Reading mutations in a nanobody against a BrnT family toxin

The target, a BrnT family toxin from Hyphomicrobiales: MTVVSGFLWDQGNWPECGKHSLSQTEIESLFEIGPSIYPDPSEHEERLRAIGKTDSGRYAFVVFVLREVDGALWIRPISARFMHAKEIRHYEQG

The starting binder, a nanobody: QVQLVESGGGLVQAGGSLRLSCAASGSNSIFLSMGWYRQAPGKQRELVAAISYTGRTDYADSVKGRFTLSRDNAKNTVYLQMNSLKPEDTAVYYCNVYRGRDYWGQGTQVTVSS

Numbering runs sequentially along each chain and follows no antibody scheme. All structures and changes in binding described here are computed, not measured.

At the outset, the binder's CDR1 loop lies along the target strand from Ser36 to Pro39, and binder Leu32 rests against target Ile37, Phe64, Leu66 and Ile75. CDR2 reaches target Thr2 and Leu48 and forms a salt bridge from its Arg56 to target Glu68. CDR3 meets target Val4, Gly34 and Pro35. Every mutation is in the binder, and each candidate is compared with the parent sequence, meaning the best design so far.

1. Q: How does Gly100Ile in CDR3 alter the way the binder recognises the target? A: Predicted recognition worsens greatly. The glycine only brushes target Phe31, Glu32 and Pro35, yet with isoleucine the binder cannot be placed reliably. The loop may lack room for a side chain here, or need a backbone shape that suits glycine. The parent sequence stays.

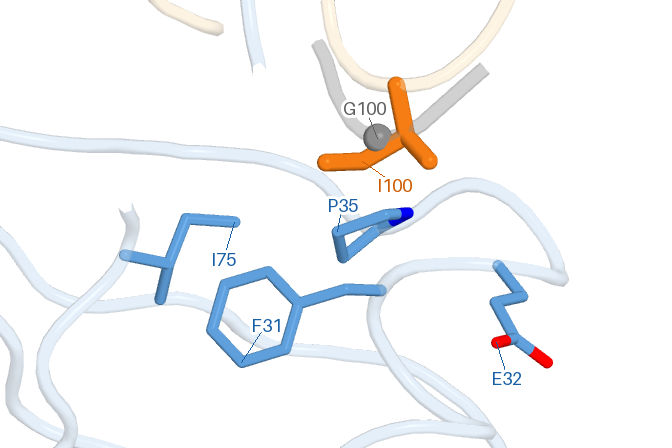
Gly100Ile near target Phe31, Glu32, Pro35 and Ile75, with the old side chain in gray, the new one in orange and target residues in blue. Here and below, any dashes link polar atoms that lie close in one sampled model; the text follows the consensus of the predictions, so the two can differ.

2. Q: If Ile30Tyr went into CDR1, would the complex be more or less stable? A: Less stable, by prediction. Tyrosine keeps the main-chain hydrogen bond to target Ile37 and the contact with Pro39, but loses isoleucine's packing against Ile37 and Tyr38. Binder Arg99 picks up target Ile37, but the flat ring probably fits this strand less snugly. The mutation is dropped.

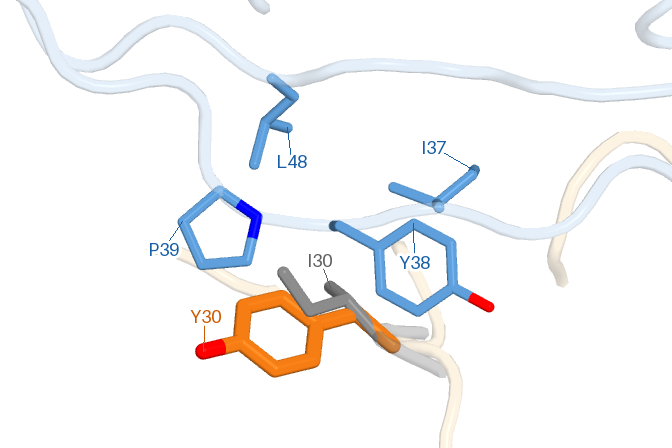
Ile30Tyr beside target Ile37, Tyr38, Pro39 and Leu48.

3. Q: Is Gly100Ala in CDR3 a gain, a loss or a wash? A: A large predicted loss. Alanine only grazes target Phe31, Gly34 and Pro35, and neighbouring binder Arg101 loses its contact with target Gly34. That even a methyl group costs so much suggests the loop needs glycine itself, which stays.

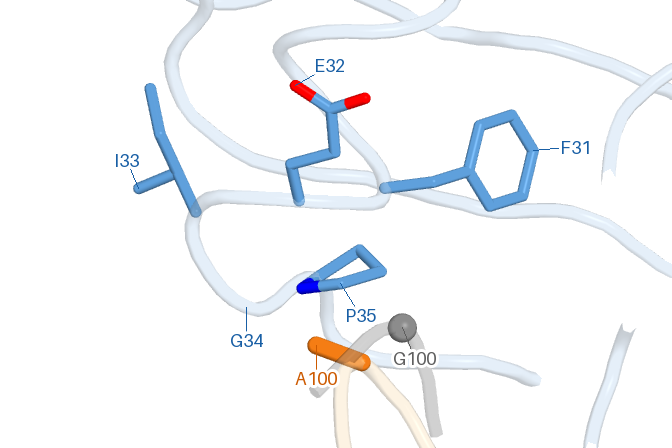
Gly100Ala beside the target stretch from Phe31 to Pro35.

4. Q: How does a candidate with Phe31Leu and Ser33Leu, both in CDR1, fare against the parent sequence? A: It is predicted to fare worse. Binder position 31 has no lasting target contact either way. Leu33 reaches target Val3, Val4 and Leu73, whereas serine only skims Thr2 and Val3. These added contacts do not explain the decline, and neither mutation can be blamed alone. Both are dropped.

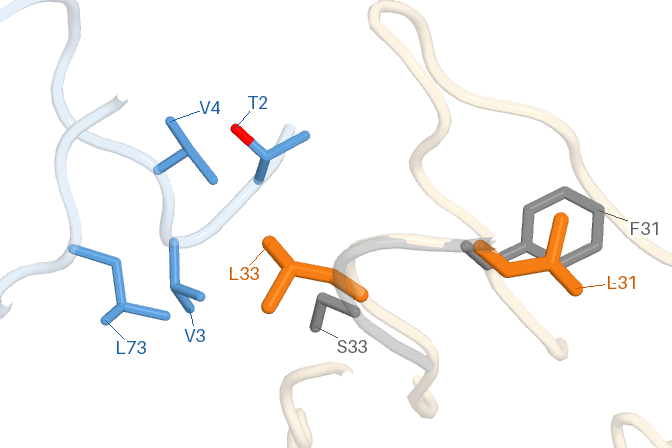
Ser33Leu and Phe31Leu, with target Thr2, Val3, Val4 and Leu73.

5. Q: In what direction, if any, would Ser33Asp in CDR1 with Ala50Tyr in CDR2 move binding? A: Sharply downward, in the model. The original small residues lightly touch the start of the target chain, around Thr2, and the candidate yields no dependable binding arrangement. A charge near target Val3 or crowding by the tyrosine could be responsible. Neither is kept.

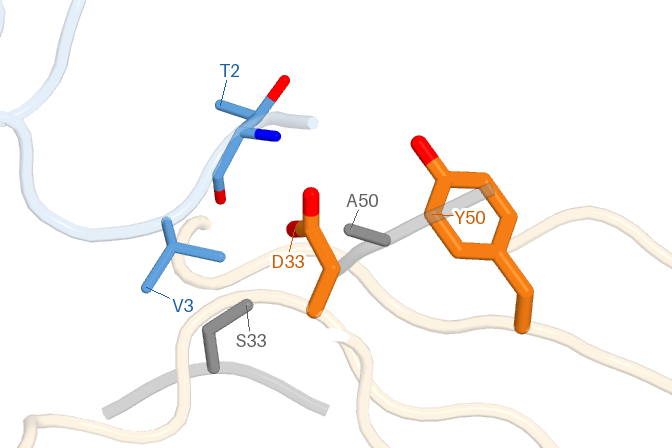
Ser33Asp and Ala50Tyr near target Thr2 and Val3.

6. Q: How do Asp58Trp in CDR2 and Arg101His in CDR3 alter recognition? A: Predicted recognition improves. Aspartate hardly reaches target Met1 and Thr2, whereas tryptophan lies against Val3 and Leu73 and hydrogen-bonds to the Gly71 backbone. His101 keeps arginine's contact with target Gly34 and adds hydrogen bonds to the backbone of the helical residues Phe31 and Glu32, the former through its own main chain. Either mutation could be helping, and both enter the parent sequence.

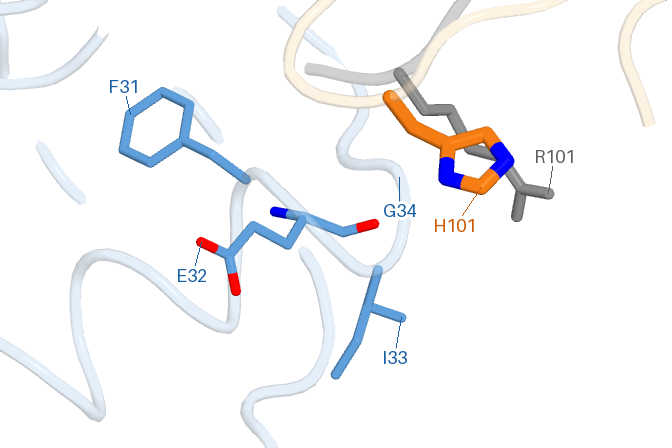
Arg101His beside target Phe31, Glu32, Ile33 and Gly34.

7. Q: With Ser33Ile in CDR1, would the complex be more or less stable? A: More stable, by prediction. Serine scarcely meets target Val3, while isoleucine nestles against Met1, Val3 and Val4, plausibly covering this greasy patch better. Binder Tyr37, in the framework, gains a hydrogen bond to target Thr2, and binder Tyr98 reaches target Met1, although contacts with target Ile75 and Pro35 loosen. Ile33 joins the parent sequence.

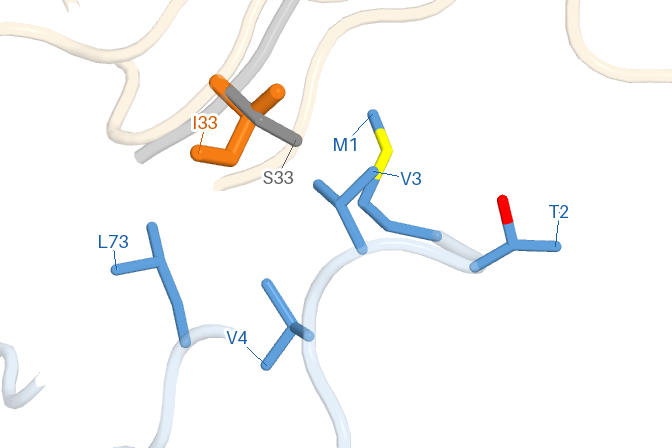
Ser33Ile with target Met1 to Val4 and Leu73.

8. Q: Ile30Asp in CDR1 plus Asp102Glu in CDR3: gain, loss or wash? A: A large predicted loss. Asp30 gives up the main-chain hydrogen bond to target Ile37 and the packing along Ile37 to Pro39. The binder settles differently, its Ser29 leaves that strand, and residue 102 moves from target Met1 to Thr2 and Val3. A charge probably suits the strand's nonpolar surface poorly, but this pair cannot separate the causes. Both are dropped.

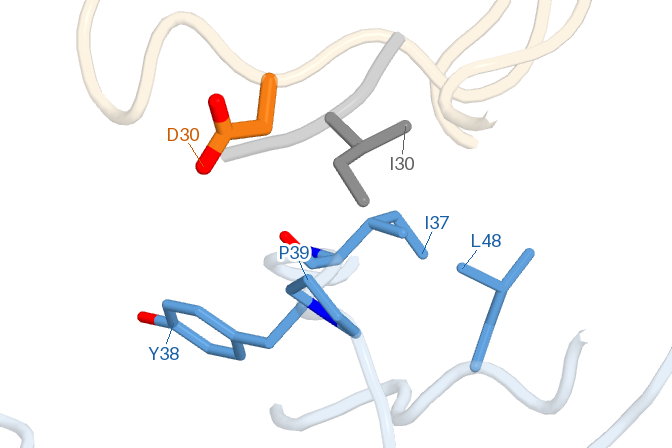
Ile30Asp beside target Ile37, Tyr38, Pro39 and Leu48.

9. Q: How does the CDR2 reversion Trp58Asp fare against the parent sequence? A: It is predicted to fare far worse. Aspartate contacts target Met1 and Thr2 but gives up Val3, Leu73 and the hydrogen bond to Gly71. Binder Tyr37 also loses its hold on target Thr2. This isolates the value of Trp58, probably as a broad nonpolar surface that can also donate a hydrogen bond. Tryptophan stays.

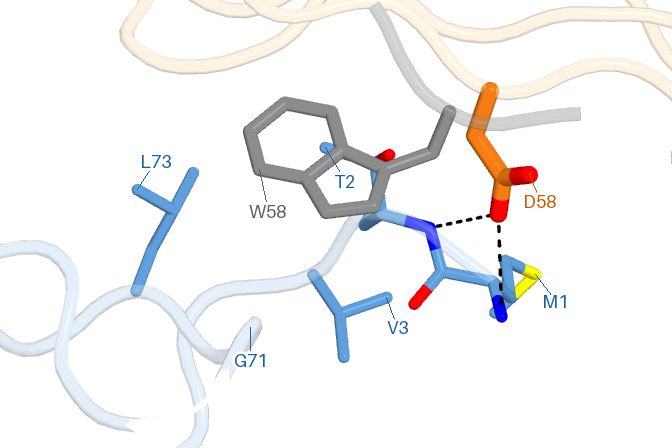
Trp58Asp with target Met1, Thr2, Val3, Gly71 and Leu73.

10. Q: Which way, if any, would Asp102Glu in CDR3 move binding on its own? A: Predicted binding stays about level. Like aspartate, glutamate touches target Met1 and hydrogen-bonds to its backbone, so the longer acid appears to do the same job. This points to Ile30Asp as the likely source of trouble in candidate 8. The parent sequence keeps Asp102.

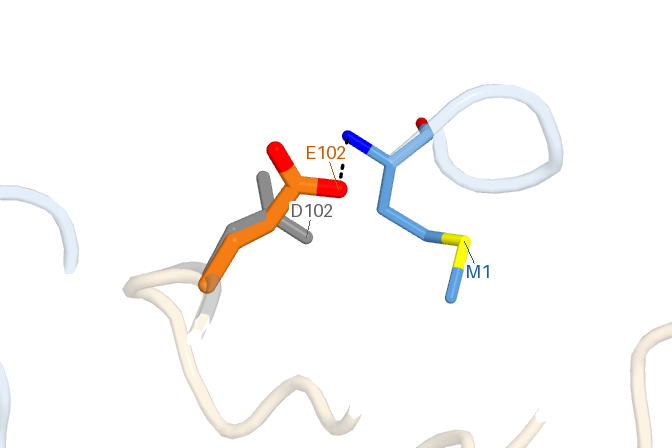
Asp102Glu beside target Met1.

11. Q: How does Ile33Val in CDR1 alter recognition? A: Predicted recognition is essentially unchanged. Valine still meets target Met1 and Val3 but falls short of Val4, while binder Asn96 gains contact with target Met1. The smaller branched, nonpolar side chain seems sufficient, though Ile33 remains in the parent sequence.

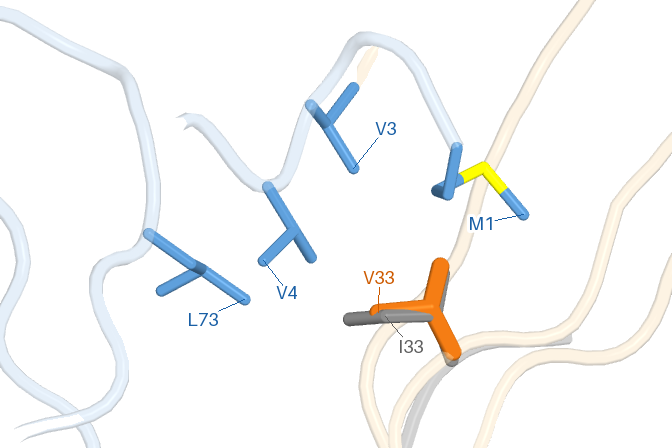
Ile33Val with target Met1, Val3, Val4 and Leu73.

12. Q: If Ser29Gly went into CDR1 and Ser52Arg into CDR2, would the complex be more or less stable? A: Much less stable, by prediction. Glycine loses serine's contact with target Ser36 and its hydrogen bond to the Ile37 backbone. Arg52 forms a salt bridge with target Glu68 and leans on Leu73, which serine only grazed, but binder Ile30 and Ile33 both lose packing. The new salt bridge does not rescue the pair, and both are dropped.

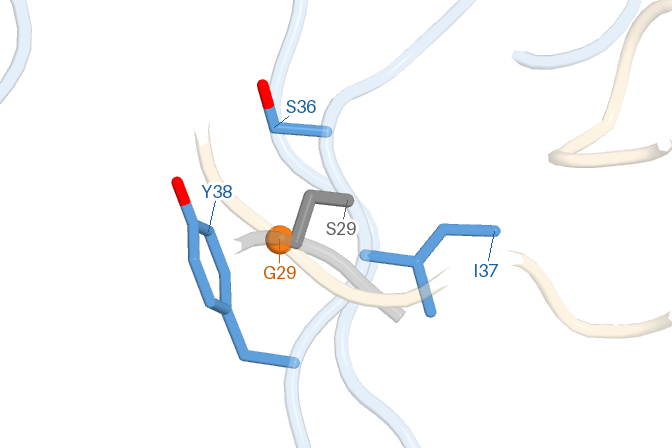
Ser29Gly beside target Ser36, Ile37 and Tyr38.

13. Q: Are Ala50Ser in CDR2 and Tyr103Ala in CDR3 together a gain, a loss or a wash? A: A large predicted loss. Ala50 rests on target Val3, whereas serine only brushes Thr2, and position 103 loses its faint contact with target Gly34. The binder repositions, giving up contacts with target Phe64 and Met1 while gaining others. Added polarity at 50 or lost loop support at 103 might explain this. Neither is kept.

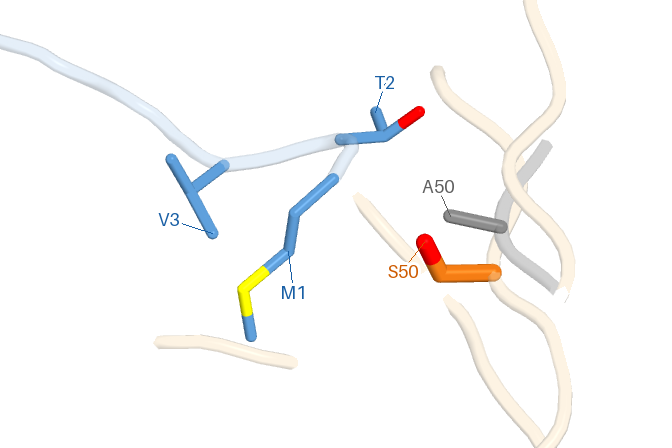
Ala50Ser near target Met1, Thr2 and Val3.

14. Q: How does a candidate with Ala50Asn and Ser52Gly, both in CDR2, fare? A: It is predicted to fare far worse. Asparagine only skims target Thr2 and Val3, glycine loses serine's light touch on target Leu73, and binder Tyr37 stops hydrogen-bonding to target Thr2. Position 50 may prefer a small nonpolar residue, though its replacements always come with another mutation. The parent sequence stays.

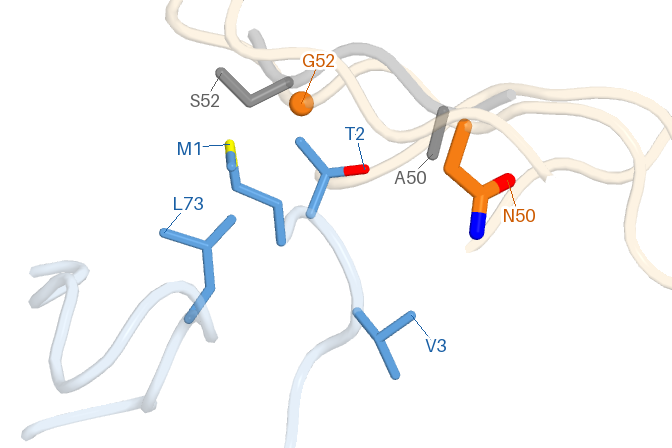
Ala50Asn and Ser52Gly with target Met1, Thr2, Val3 and Leu73.

15. Q: In what direction, if any, would Arg99Phe in CDR3 move binding? A: Steeply downward, in the model. Arginine hydrogen-bonds to the backbone of target Pro35 and lies against Ile37, while phenylalanine hardly meets either. Binder Ile33 also loses target Met1 and Val4. The ring's inability to donate that hydrogen bond is a likely cause, and the mutation is dropped.

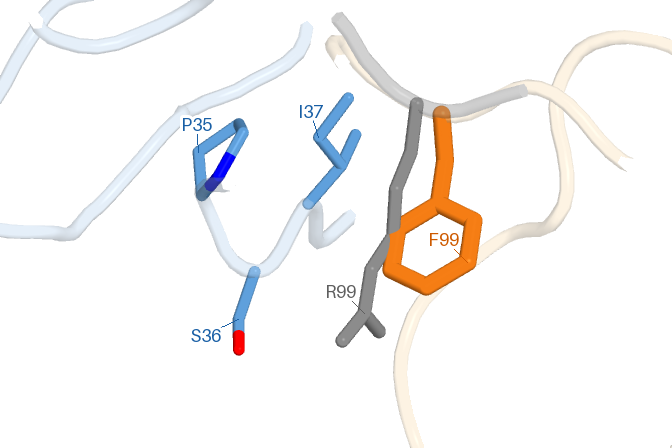
Arg99Phe beside target Pro35, Ser36 and Ile37.

16. Q: How does Gly100Asn in CDR3 alter recognition? A: Predicted recognition worsens greatly. Glycine's light contacts with target Phe31, Glu32 and Pro35 give way to a complex that cannot be modelled with confidence. A polar side chain thus does no better than the nonpolar ones, again suggesting a limit of space or backbone shape. Gly100 stays.

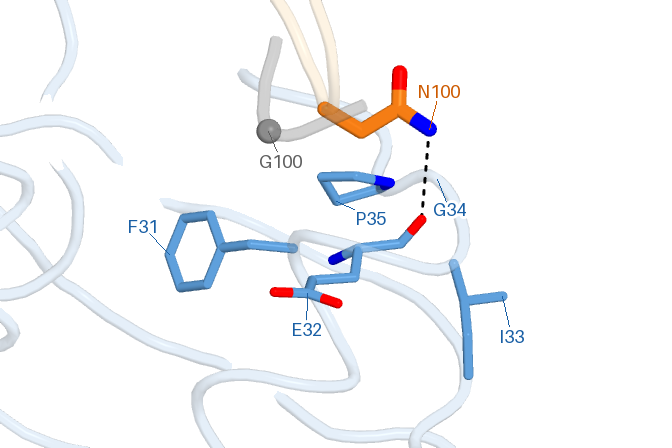
Gly100Asn beside the target stretch from Phe31 to Pro35.

17. Q: With Asp102Asn in CDR3, would the complex be more or less stable? A: Much less stable, by prediction. Asparagine loses the hydrogen bond and contact with target Met1 and touches Thr2 instead. Binder Ser29 and Tyr37 lose hydrogen bonds too. Since glutamate is tolerated, the negative charge probably matters, perhaps by pairing with the free amino end of the modelled target chain. Asp102 stays.

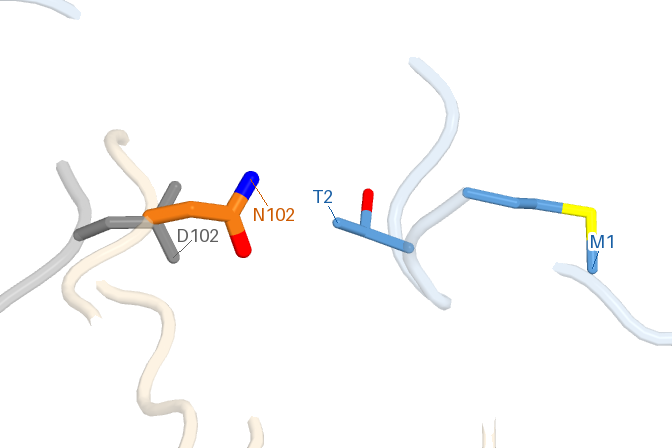
Asp102Asn near target Met1 and Thr2.

18. Q: Arg99Asn in CDR3: gain, loss or wash? A: A predicted gain. Asparagine keeps both the hydrogen bond to the backbone of target Pro35 and the contact with Ile37. Binder Tyr53 gains target Leu48 and Leu66, while binder Tyr37 loses some packing at target Met1 and Thr2. The contacts do not fully explain the gain, but a shorter donor may do the same job with less flexibility to give up. Asn99 enters the parent sequence.

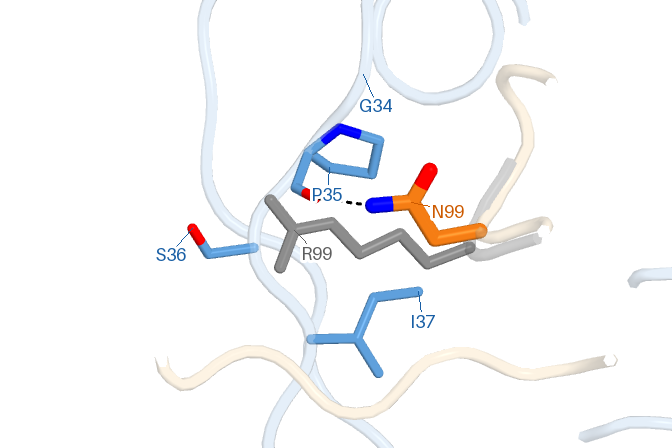
Arg99Asn beside target Gly34, Pro35, Ser36 and Ile37.

19. Q: How does Asp102Leu in CDR3 fare against the parent sequence? A: It is predicted to fare far worse. Leucine makes no lasting target contact where aspartate holds Met1. Binder Ile33 also loses target Met1, and binder Tyr37 trades its hydrogen bonding with target Thr2 for the Met1 backbone. This again suggests that position 102 needs an acid, and aspartate stays.

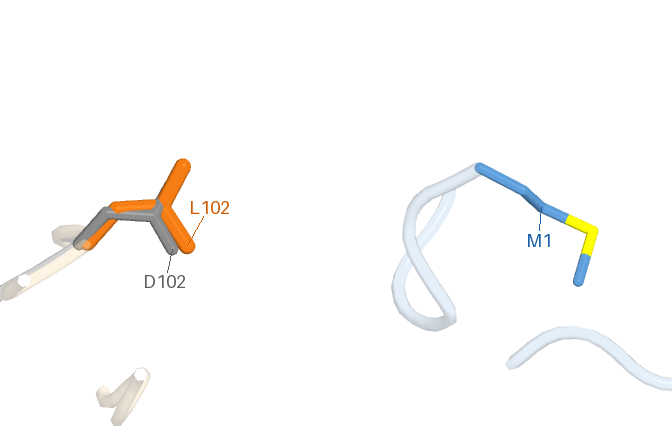
Asp102Leu near target Met1.

The best design is candidate 18, which carries Ser33Ile, Asp58Trp, Arg99Asn and Arg101His. It is predicted to bind far better than the starting binder, with a confidently modelled interface.

Its sequence: QVQLVESGGGLVQAGGSLRLSCAASGSNSIFLIMGWYRQAPGKQRELVAAISYTGRTWYADSVKGRFTLSRDNAKNTVYLQMNSLKPEDTAVYYCNVYNGHDYWGQGTQVTVSS

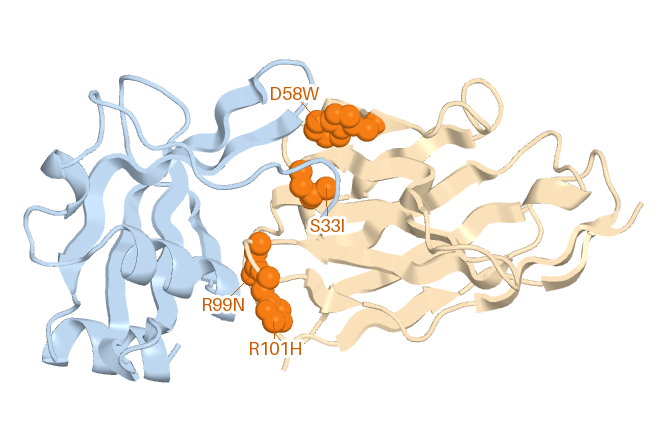
The whole final complex, with the target in pale blue, the binder in pale orange and the side chains that differ from the start as orange spheres.

What does this target want from a binder? Around target Met1 to Val4 and Leu73, the predictions favor nonpolar cover from isoleucine or valine at binder position 33 and tryptophan at 58, which also bonds to the target's Gly71 backbone. They favor an acid at binder 102 to hold target Met1, with binder Tyr37 bonding to target Thr2.

Along target Pro35 to Pro39, they favor isoleucine at binder 30 and a hydrogen-bond donor at 99, asparagine more than arginine, followed by glycine at 100. The best model also retains binder Ser29, Ala50 and His101, whose individual contributions are not isolated. Binder Leu32 and Tyr53 on the target's hydrophobic surface, and the salt bridge from binder Arg56 to target Glu68, are present but untested.

The predictions argue against a side chain at binder 100, a neutral residue at 102, phenylalanine at 99, aspartate at 58, and tyrosine or probably aspartate at 30. They also warn against judging a mutation by its new contacts alone, since candidates that add packing or a salt bridge can still be predicted to bind less well.